The target was a nucleotidyltransferase from Bacteroidota, possibly a single domain of it, and the starting design was a helical minibinder of 87 residues.

Target sequence: MNIFYKEHRVLLEALLKNRVEFILIGGYAVNYYGYNRVTGDMDIWIKPDNENKERLLQSLSNLNFDEEGISIIRSWDFTKPQIFQIGKENQPDKTEFMTHISGIGYDEADKQKISAVLEDLKLPIIYYHHLIQNKKATGRLKDENDVAYLEKIKRLKKGSND

Starting design: MIEEVKKLLQEQVEEIKKQLSPEKAKQLDEALAKVEKALDENAEVQDGEELIKIVLEAIKGESEAIQGLMMMGFKKALHIYEYEKNQ

In silico complex, binder last:
Amino acid sequence: MNIFYKEHRVLLEALLKNRVEFILIGGYAVNYYGYNRVTGDMDIWIKPDNENKERLLQSLSNLNFDEEGISIIRSWDFTKPQIFQIGKENQPDKTEFMTHISGIGYDEADKQKISAVLEDLKLPIIYYHHLIQNKKATGRLKDENDVAYLEKIKRLKKGSND
Amino acid sequence: MIEEVKKLLQEQVEEIKKQLSPEKAKQLDEALAKVEKALDENAEVQDGEELIKIVLEAIKGESEAIQGLMMMGFKKALHIYEYEKNQ
Repeated sequence: MNIFYKEHRVLLEALLKNRVEFILIGGYAVNYYGYNRVTGDMDIWIKPDNENKERLLQSLSNLNFDEEGISIIRSWDFTKPQIFQIGKENQPDKTEFMTHISGIGYDEADKQKISAVLEDLKLPIIYYHHLIQNKKATGRLKDENDVAYLEKIKRLKKGSND
Repeated sequence: MIEEVKKLLQEQVEEIKKQLSPEKAKQLDEALAKVEKALDENAEVQDGEELIKIVLEAIKGESEAIQGLMMMGFKKALHIYEYEKNQ
């Protein structure tokens, strides 16, 4: 099973090339720590500053994403909570970008993020405990289920570790 | 905090209504009222996707551009709500 849909890989390569500061979160991070499952979404935490916004928007422009959409997002202040998606809902190329998540600040998460190799691509992944922290702070039912699953997996691995 | 979210939703609705018939604009206002009532009653268990569906149903049949703008604005407003609620 390929954990990257082709459009997600192309986007990640562009972000890395343009030195966009980001951290992979959500379903990709859950898969990394628990088990590789197919998800329809990629969730990217973007460093919340406007210089990084411009690098992100340059990456999207280089990939020929819609310039009217890019212009709208350029008008936003990334130091405040923002969210948007590229790709259509329920399509395999859907990607969500957000600047702020519950339970943890970007600068703290950035210090602890891990470098993971996924299909030969070196990517920043949210630290395990920060992923748990975020999901507990969000408090949605699906996030509680993810925490329960991840904590079960960690308990089983700890029994074989140490 | 809910009031700030309602303000953002209202602003997005007003922008979209400029491109709607009076009949559809009224339907959209009614849908927003339902969303605002749901936000007041069930802040702990509200599913943002269910709230978005209420509004998108009111503009079903409008262009993909109109539906896309509504989705973007509502998703952003609800994201801000969840973030601020969970601080």

All structures and binding effects here are model predictions, and experiments might show otherwise.

The binder sat on the target mainly through helix 4. Its Met72 and Lys76 lay against the target's Trp76, while its His79 and Tyr83 covered a patch around the target's Pro81, Ile83, His100 and Ile101. Its Glu64, Lys75 and Glu82 made salt bridges, and its Asn86 a hydrogen bond. Each mutant was compared with the reference, the best design up to that point, initially this one.

## Mutant 1: Glu64Ala

Alanine in place of Glu64 left predicted affinity about the same. The helix 4 salt bridge to the target's Lys88 disappeared, while binder His79 picked up contact with the target's Gln82. The bridge appeared dispensable, as exposed ion pairs often are. The reference stayed.

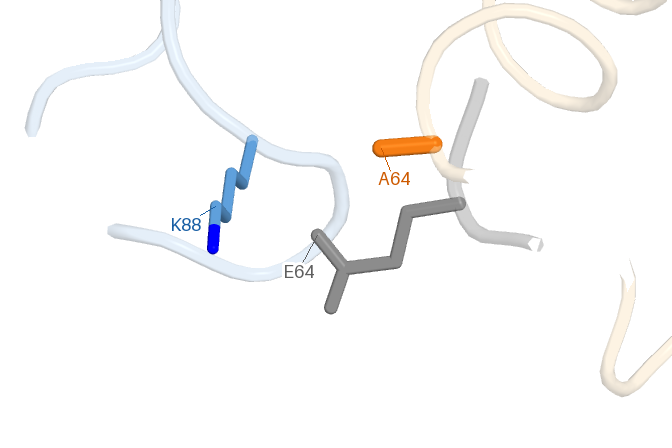
Glu64Ala beside the target's Lys88, with the old side chain gray, the new one orange and target residues blue. Only one of the repeated predictions is pictured each time, with dashes for its possible hydrogen bonds; only those that persist from model to model count as bonds in the text.

## Mutant 2: Tyr83His

With histidine in place of Tyr83, the mutant was predicted to bind worse and was dropped. Tyrosine had rested against the target's Pro81, His100 and Ile101. The mutant could not be placed reliably, but a smaller, more polar ring would probably cover this patch less well.

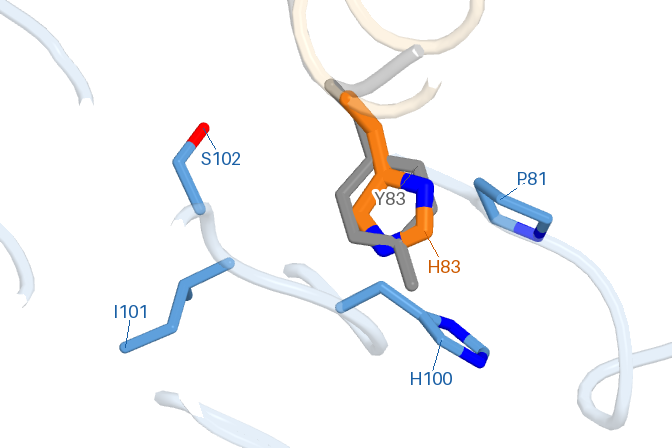
Tyr83His with the target's Pro81, His100, Ile101 and Ser102.

## Mutant 3: His79Leu

Predicted binding was weaker with leucine in place of His79, so histidine stayed. It had touched the target's Pro81 and Ile83 and hydrogen-bonded to the backbone of target His100. Leucine offers neither a flat ring nor a polar group, which may explain the loss, though its position was uncertain.

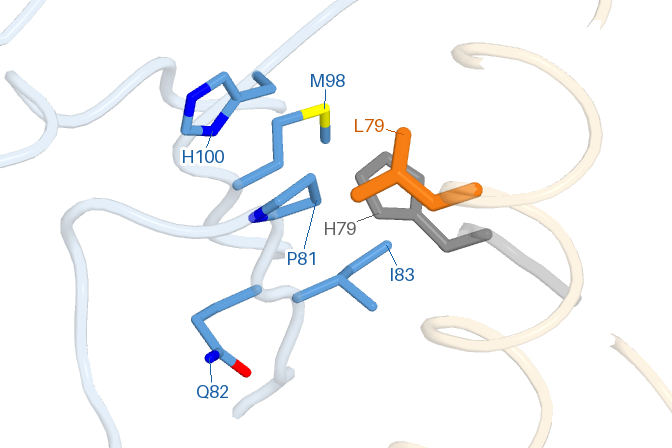
His79Leu near the target's Pro81, Ile83 and His100.

## Mutant 4: Tyr83Glu

Glutamate in place of Tyr83 sharply decreased predicted affinity and was discarded. No dependable binding arrangement emerged. Trading the ring for a charge beside the target's nonpolar Pro81 and Ile101 plausibly sacrificed even more packing than histidine had.

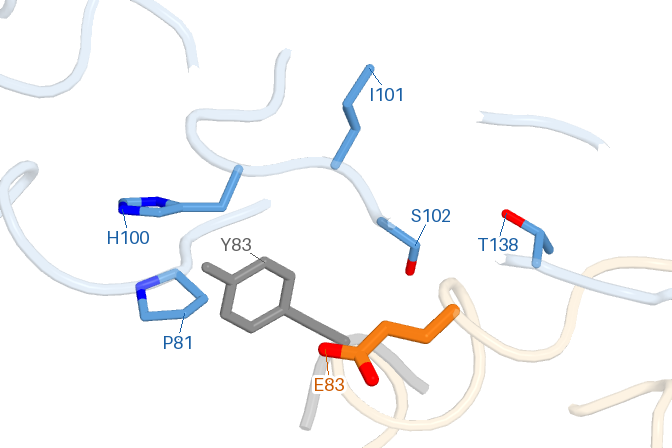
Tyr83Glu laid onto the earlier design's pose, with the target's Pro81, His100 and Ile101.

## Mutant 5: Tyr83Trp

The mutant with tryptophan in place of Tyr83 was predicted to bind about as well as the reference, which stood. Tryptophan preserved the contacts with the target's Pro81, His100 and Ile101. Alongside histidine and glutamate, this suggested that a large aromatic face mattered more than tyrosine's hydroxyl.

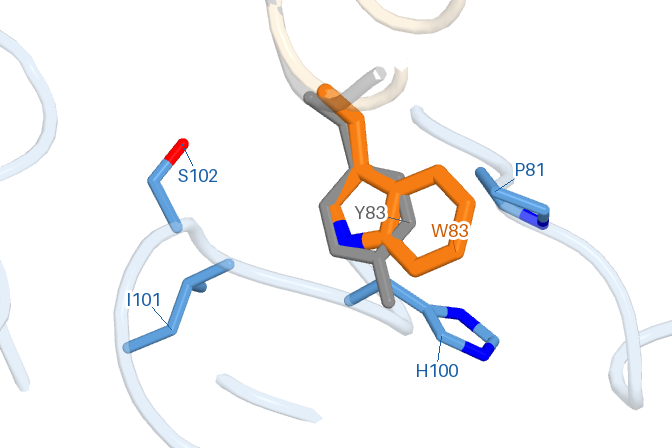
Tyr83Trp with the target's Pro81, His100, Ile101 and Ser102.

## Mutant 6: Asn86Glu

Glutamate in place of Asn86 was expected to give a weaker binder and was not kept. Asparagine, at the end of helix 4, had hydrogen-bonded to the backbone of the target's Ala137. A carboxylate cannot donate such a bond and may be unwelcome near backbone carbonyls, but the mutant's placement was too uncertain to confirm this.

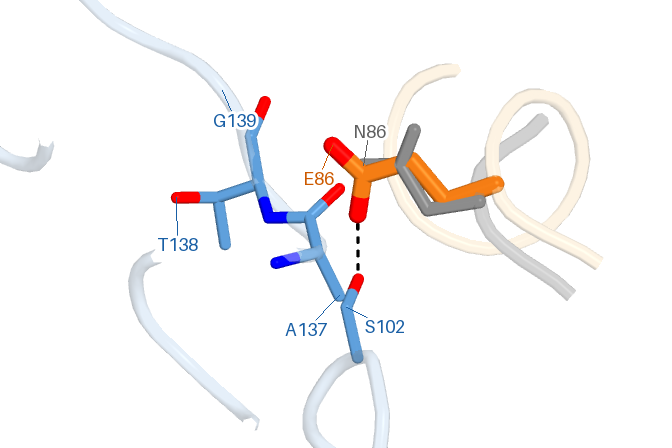
Asn86Glu near the target's Ala137, Thr138 and Gly139.

## Mutant 7: Lys76His

Predicted affinity fell steeply with histidine in place of Lys76, and lysine was retained. It had lain along the target's Trp76 and hydrogen-bonded to target Gln82. The mutant had no reliable placement; histidine presumably lacked the reach and flexibility to do both jobs.

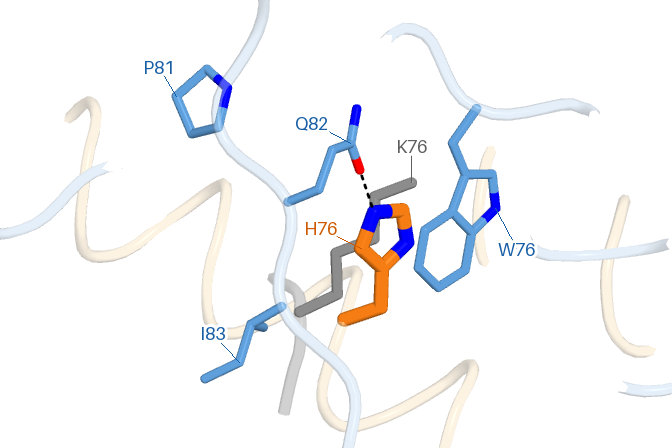
Lys76His with the target's Trp76, Pro81, Gln82 and Ile83.

## Mutant 8: His79Ser

With serine in place of His79, the mutant was predicted to bind far worse and was set aside. Its position on the target was unresolved. Serine is probably too short either to fill the space by the target's Pro81 and Ile83, as leucine partly could, or to reach the target's His100 backbone.

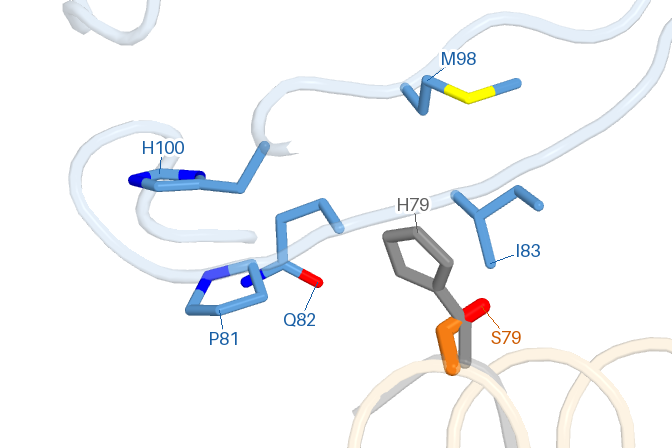
His79Ser laid onto the earlier design's pose, with the target's Pro81, Ile83 and His100.

## Mutant 9: Leu69Asp

Aspartate in place of Leu69 made little difference to predicted binding, and the reference stood. Leucine had only grazed the target's Ile72 from helix 4, and aspartate made no lasting contact. This position seemed peripheral enough to tolerate a charge.

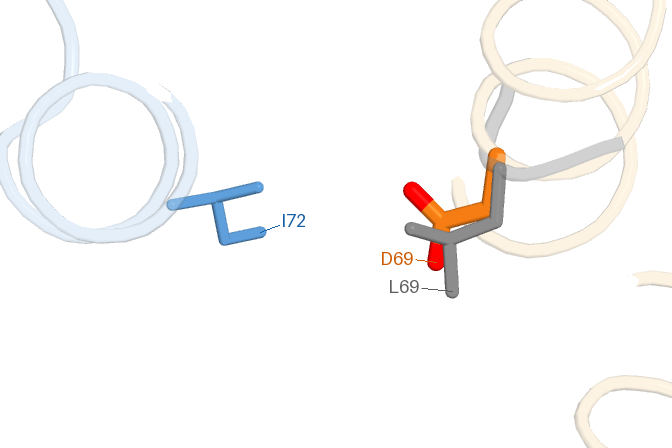
Leu69Asp near the target's Ile72.

## Mutant 10: Lys75Glu

Glutamate in place of Lys75 decreased predicted affinity and was rejected. Lysine had touched the target's Ile83, hydrogen-bonded to its Gln85 and formed salt bridges with its Glu89 and Glu96, despite its Lys94 nearby. The mutant's pose was uncertain, but charge reversal likely turned those bridges into repulsion.

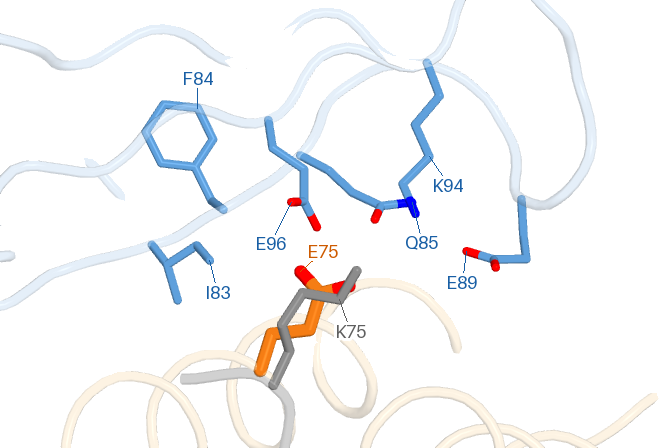
Lys75Glu among the target's Ile83, Gln85, Glu89, Lys94 and Glu96.

## Mutant 11: His79Tyr

With tyrosine in place of His79, the mutant was predicted to bind better and became the reference. Tyrosine kept the contacts with the target's Pro81 and Ile83 and the hydrogen bond to its His100 backbone, and also reached its Gln82 and Met98. Binder Asn86 lost its bond to target Ala137. The larger ring apparently filled the site more fully while still offering a polar group, a combination that leucine and serine lacked.

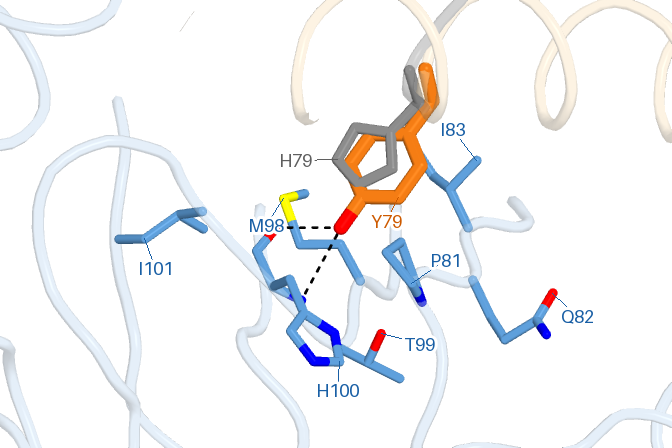
His79Tyr with the target's Pro81, Gln82, Ile83, Met98 and His100.

## Mutant 12: Asp29Ser

Predicted affinity was essentially unchanged with serine in place of Asp29, so the Tyr79 reference remained. Neither residue engaged the target from helix 2. Binder Lys75 lost contact with the target's Ile83, at no evident cost.

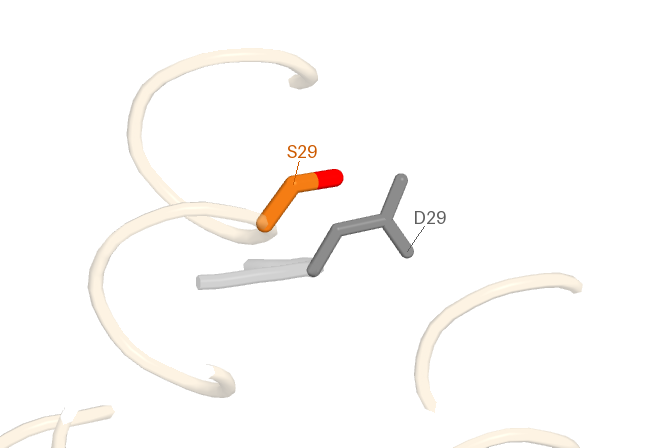
Asp29Ser, with no target residue close enough to draw.

## Mutant 13: Lys53Glu

Glutamate in place of Lys53 was expected to give a comparable binder and was not adopted. Neither side chain at this helix 3 position made steady contact with the target, which probably explains why reversing the charge mattered so little.

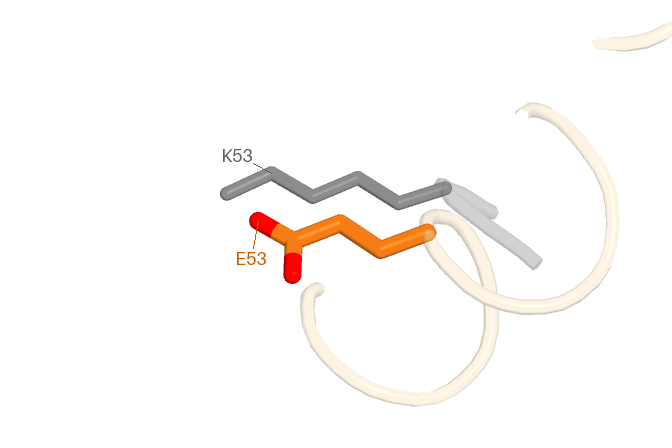
Lys53Glu, with no target residue near enough to show.

## Mutant 14: Met72Leu

Predicted binding was far stronger with leucine in place of Met72, and this mutant, still carrying Tyr79, became the reference. Methionine had touched the target's Trp76; leucine met both Trp76 and Phe84. Elsewhere, the binder's Ile16 and Gln19 settled against target Ile72, and its Lys24 formed a salt bridge with target Glu68. Binder Glu49 no longer sat close to the like-charged target Glu89, while binder Lys75 lost contact with target Ile83.

The branched, less flexible leucine may have fitted the aromatic patch more snugly and reseated the binder so that helices 1 and 2 joined the interface.

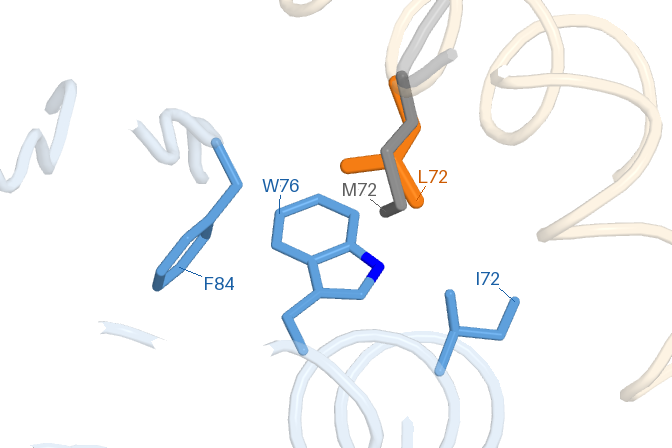
Met72Leu with the target's Ile72, Trp76 and Phe84.

## Mutant 15: Gly61Asp

Aspartate in place of Gly61 left predicted affinity about level, and the reference was kept. This loop position made no steady target contact with either residue. Binder Lys75 gained packing against the target's Gln85, without apparent benefit.

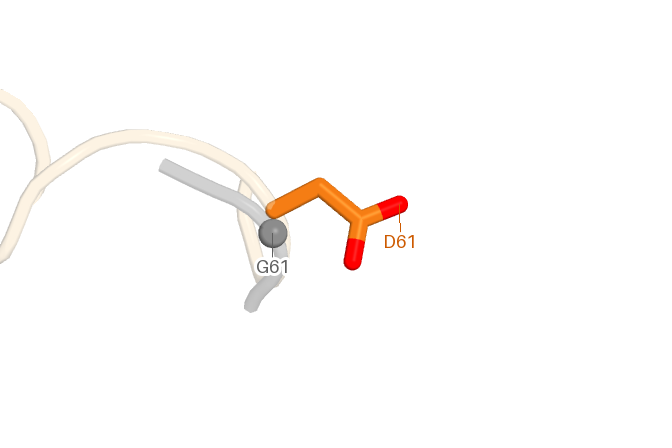
Gly61Asp, with no target residue in drawing range.

## Mutant 16: Glu49Pro

With proline in place of Glu49, the mutant was expected to be a much weaker binder and was discarded. In the reference, Glu49 formed a salt bridge with the target's Lys142, whereas proline held no contact. Proline may also have distorted helix 3, so the loss could not be assigned to the bridge alone.

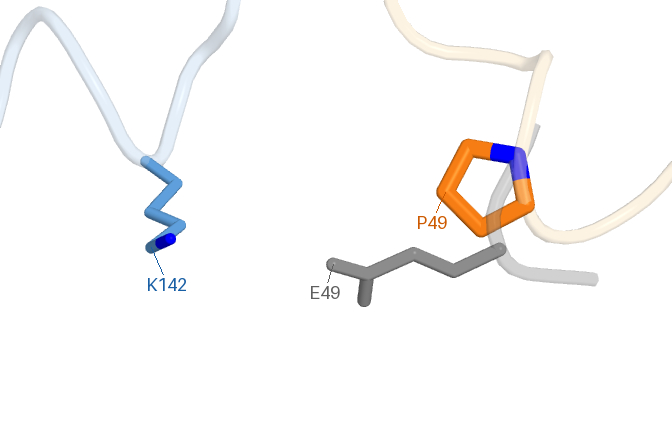
Glu49Pro beside the target's Lys142.

## The final design and what the target wants

The best design carried tyrosine in place of His79 and leucine in place of Met72. It was predicted to bind far better than the start, with a confidently modelled interface.

Final design: MIEEVKKLLQEQVEEIKKQLSPEKAKQLDEALAKVEKALDENAEVQDGEELIKIVLEAIKGESEAIQGLMMLGFKKALYIYEYEKNQ

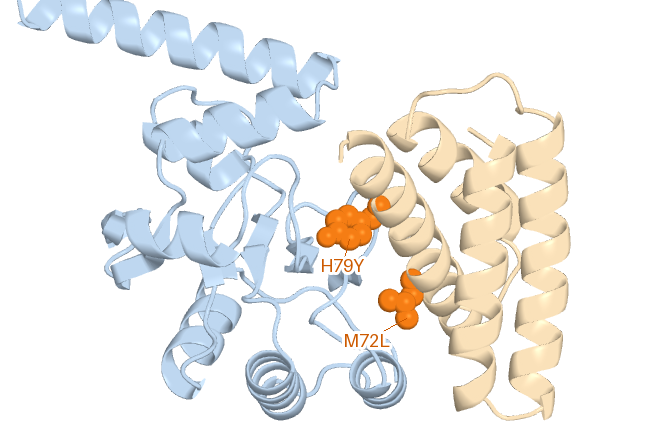
The whole final complex, with the target pale blue, the binder pale orange and side chains that differ from the start as orange spheres.

The predictions favored an interface carried by binder helix 4. Position 72 did best with leucine, a branched hydrophobe, against the target's Trp76 and Phe84. Position 79 preferred a large ring able to hydrogen-bond to the target's His100 backbone, and position 83 needed tyrosine or tryptophan over the target's Pro81, His100 and Ile101. Lysine suited position 75, facing the target's Glu89 and Glu96, and position 76, spanning its Trp76 and Gln82. Helices 1 to 3 added support at the edges, including binder Ile52 and Leu56 against target Glu89.

The predictions disfavored small or nonaromatic residues at binder positions 79 and 83, histidine at 76 or 83, glutamate at 75 or 86, and proline at 49. Positions 29, 53, 61, 64 and 69 tolerated the substitutions tried but gained nothing from them.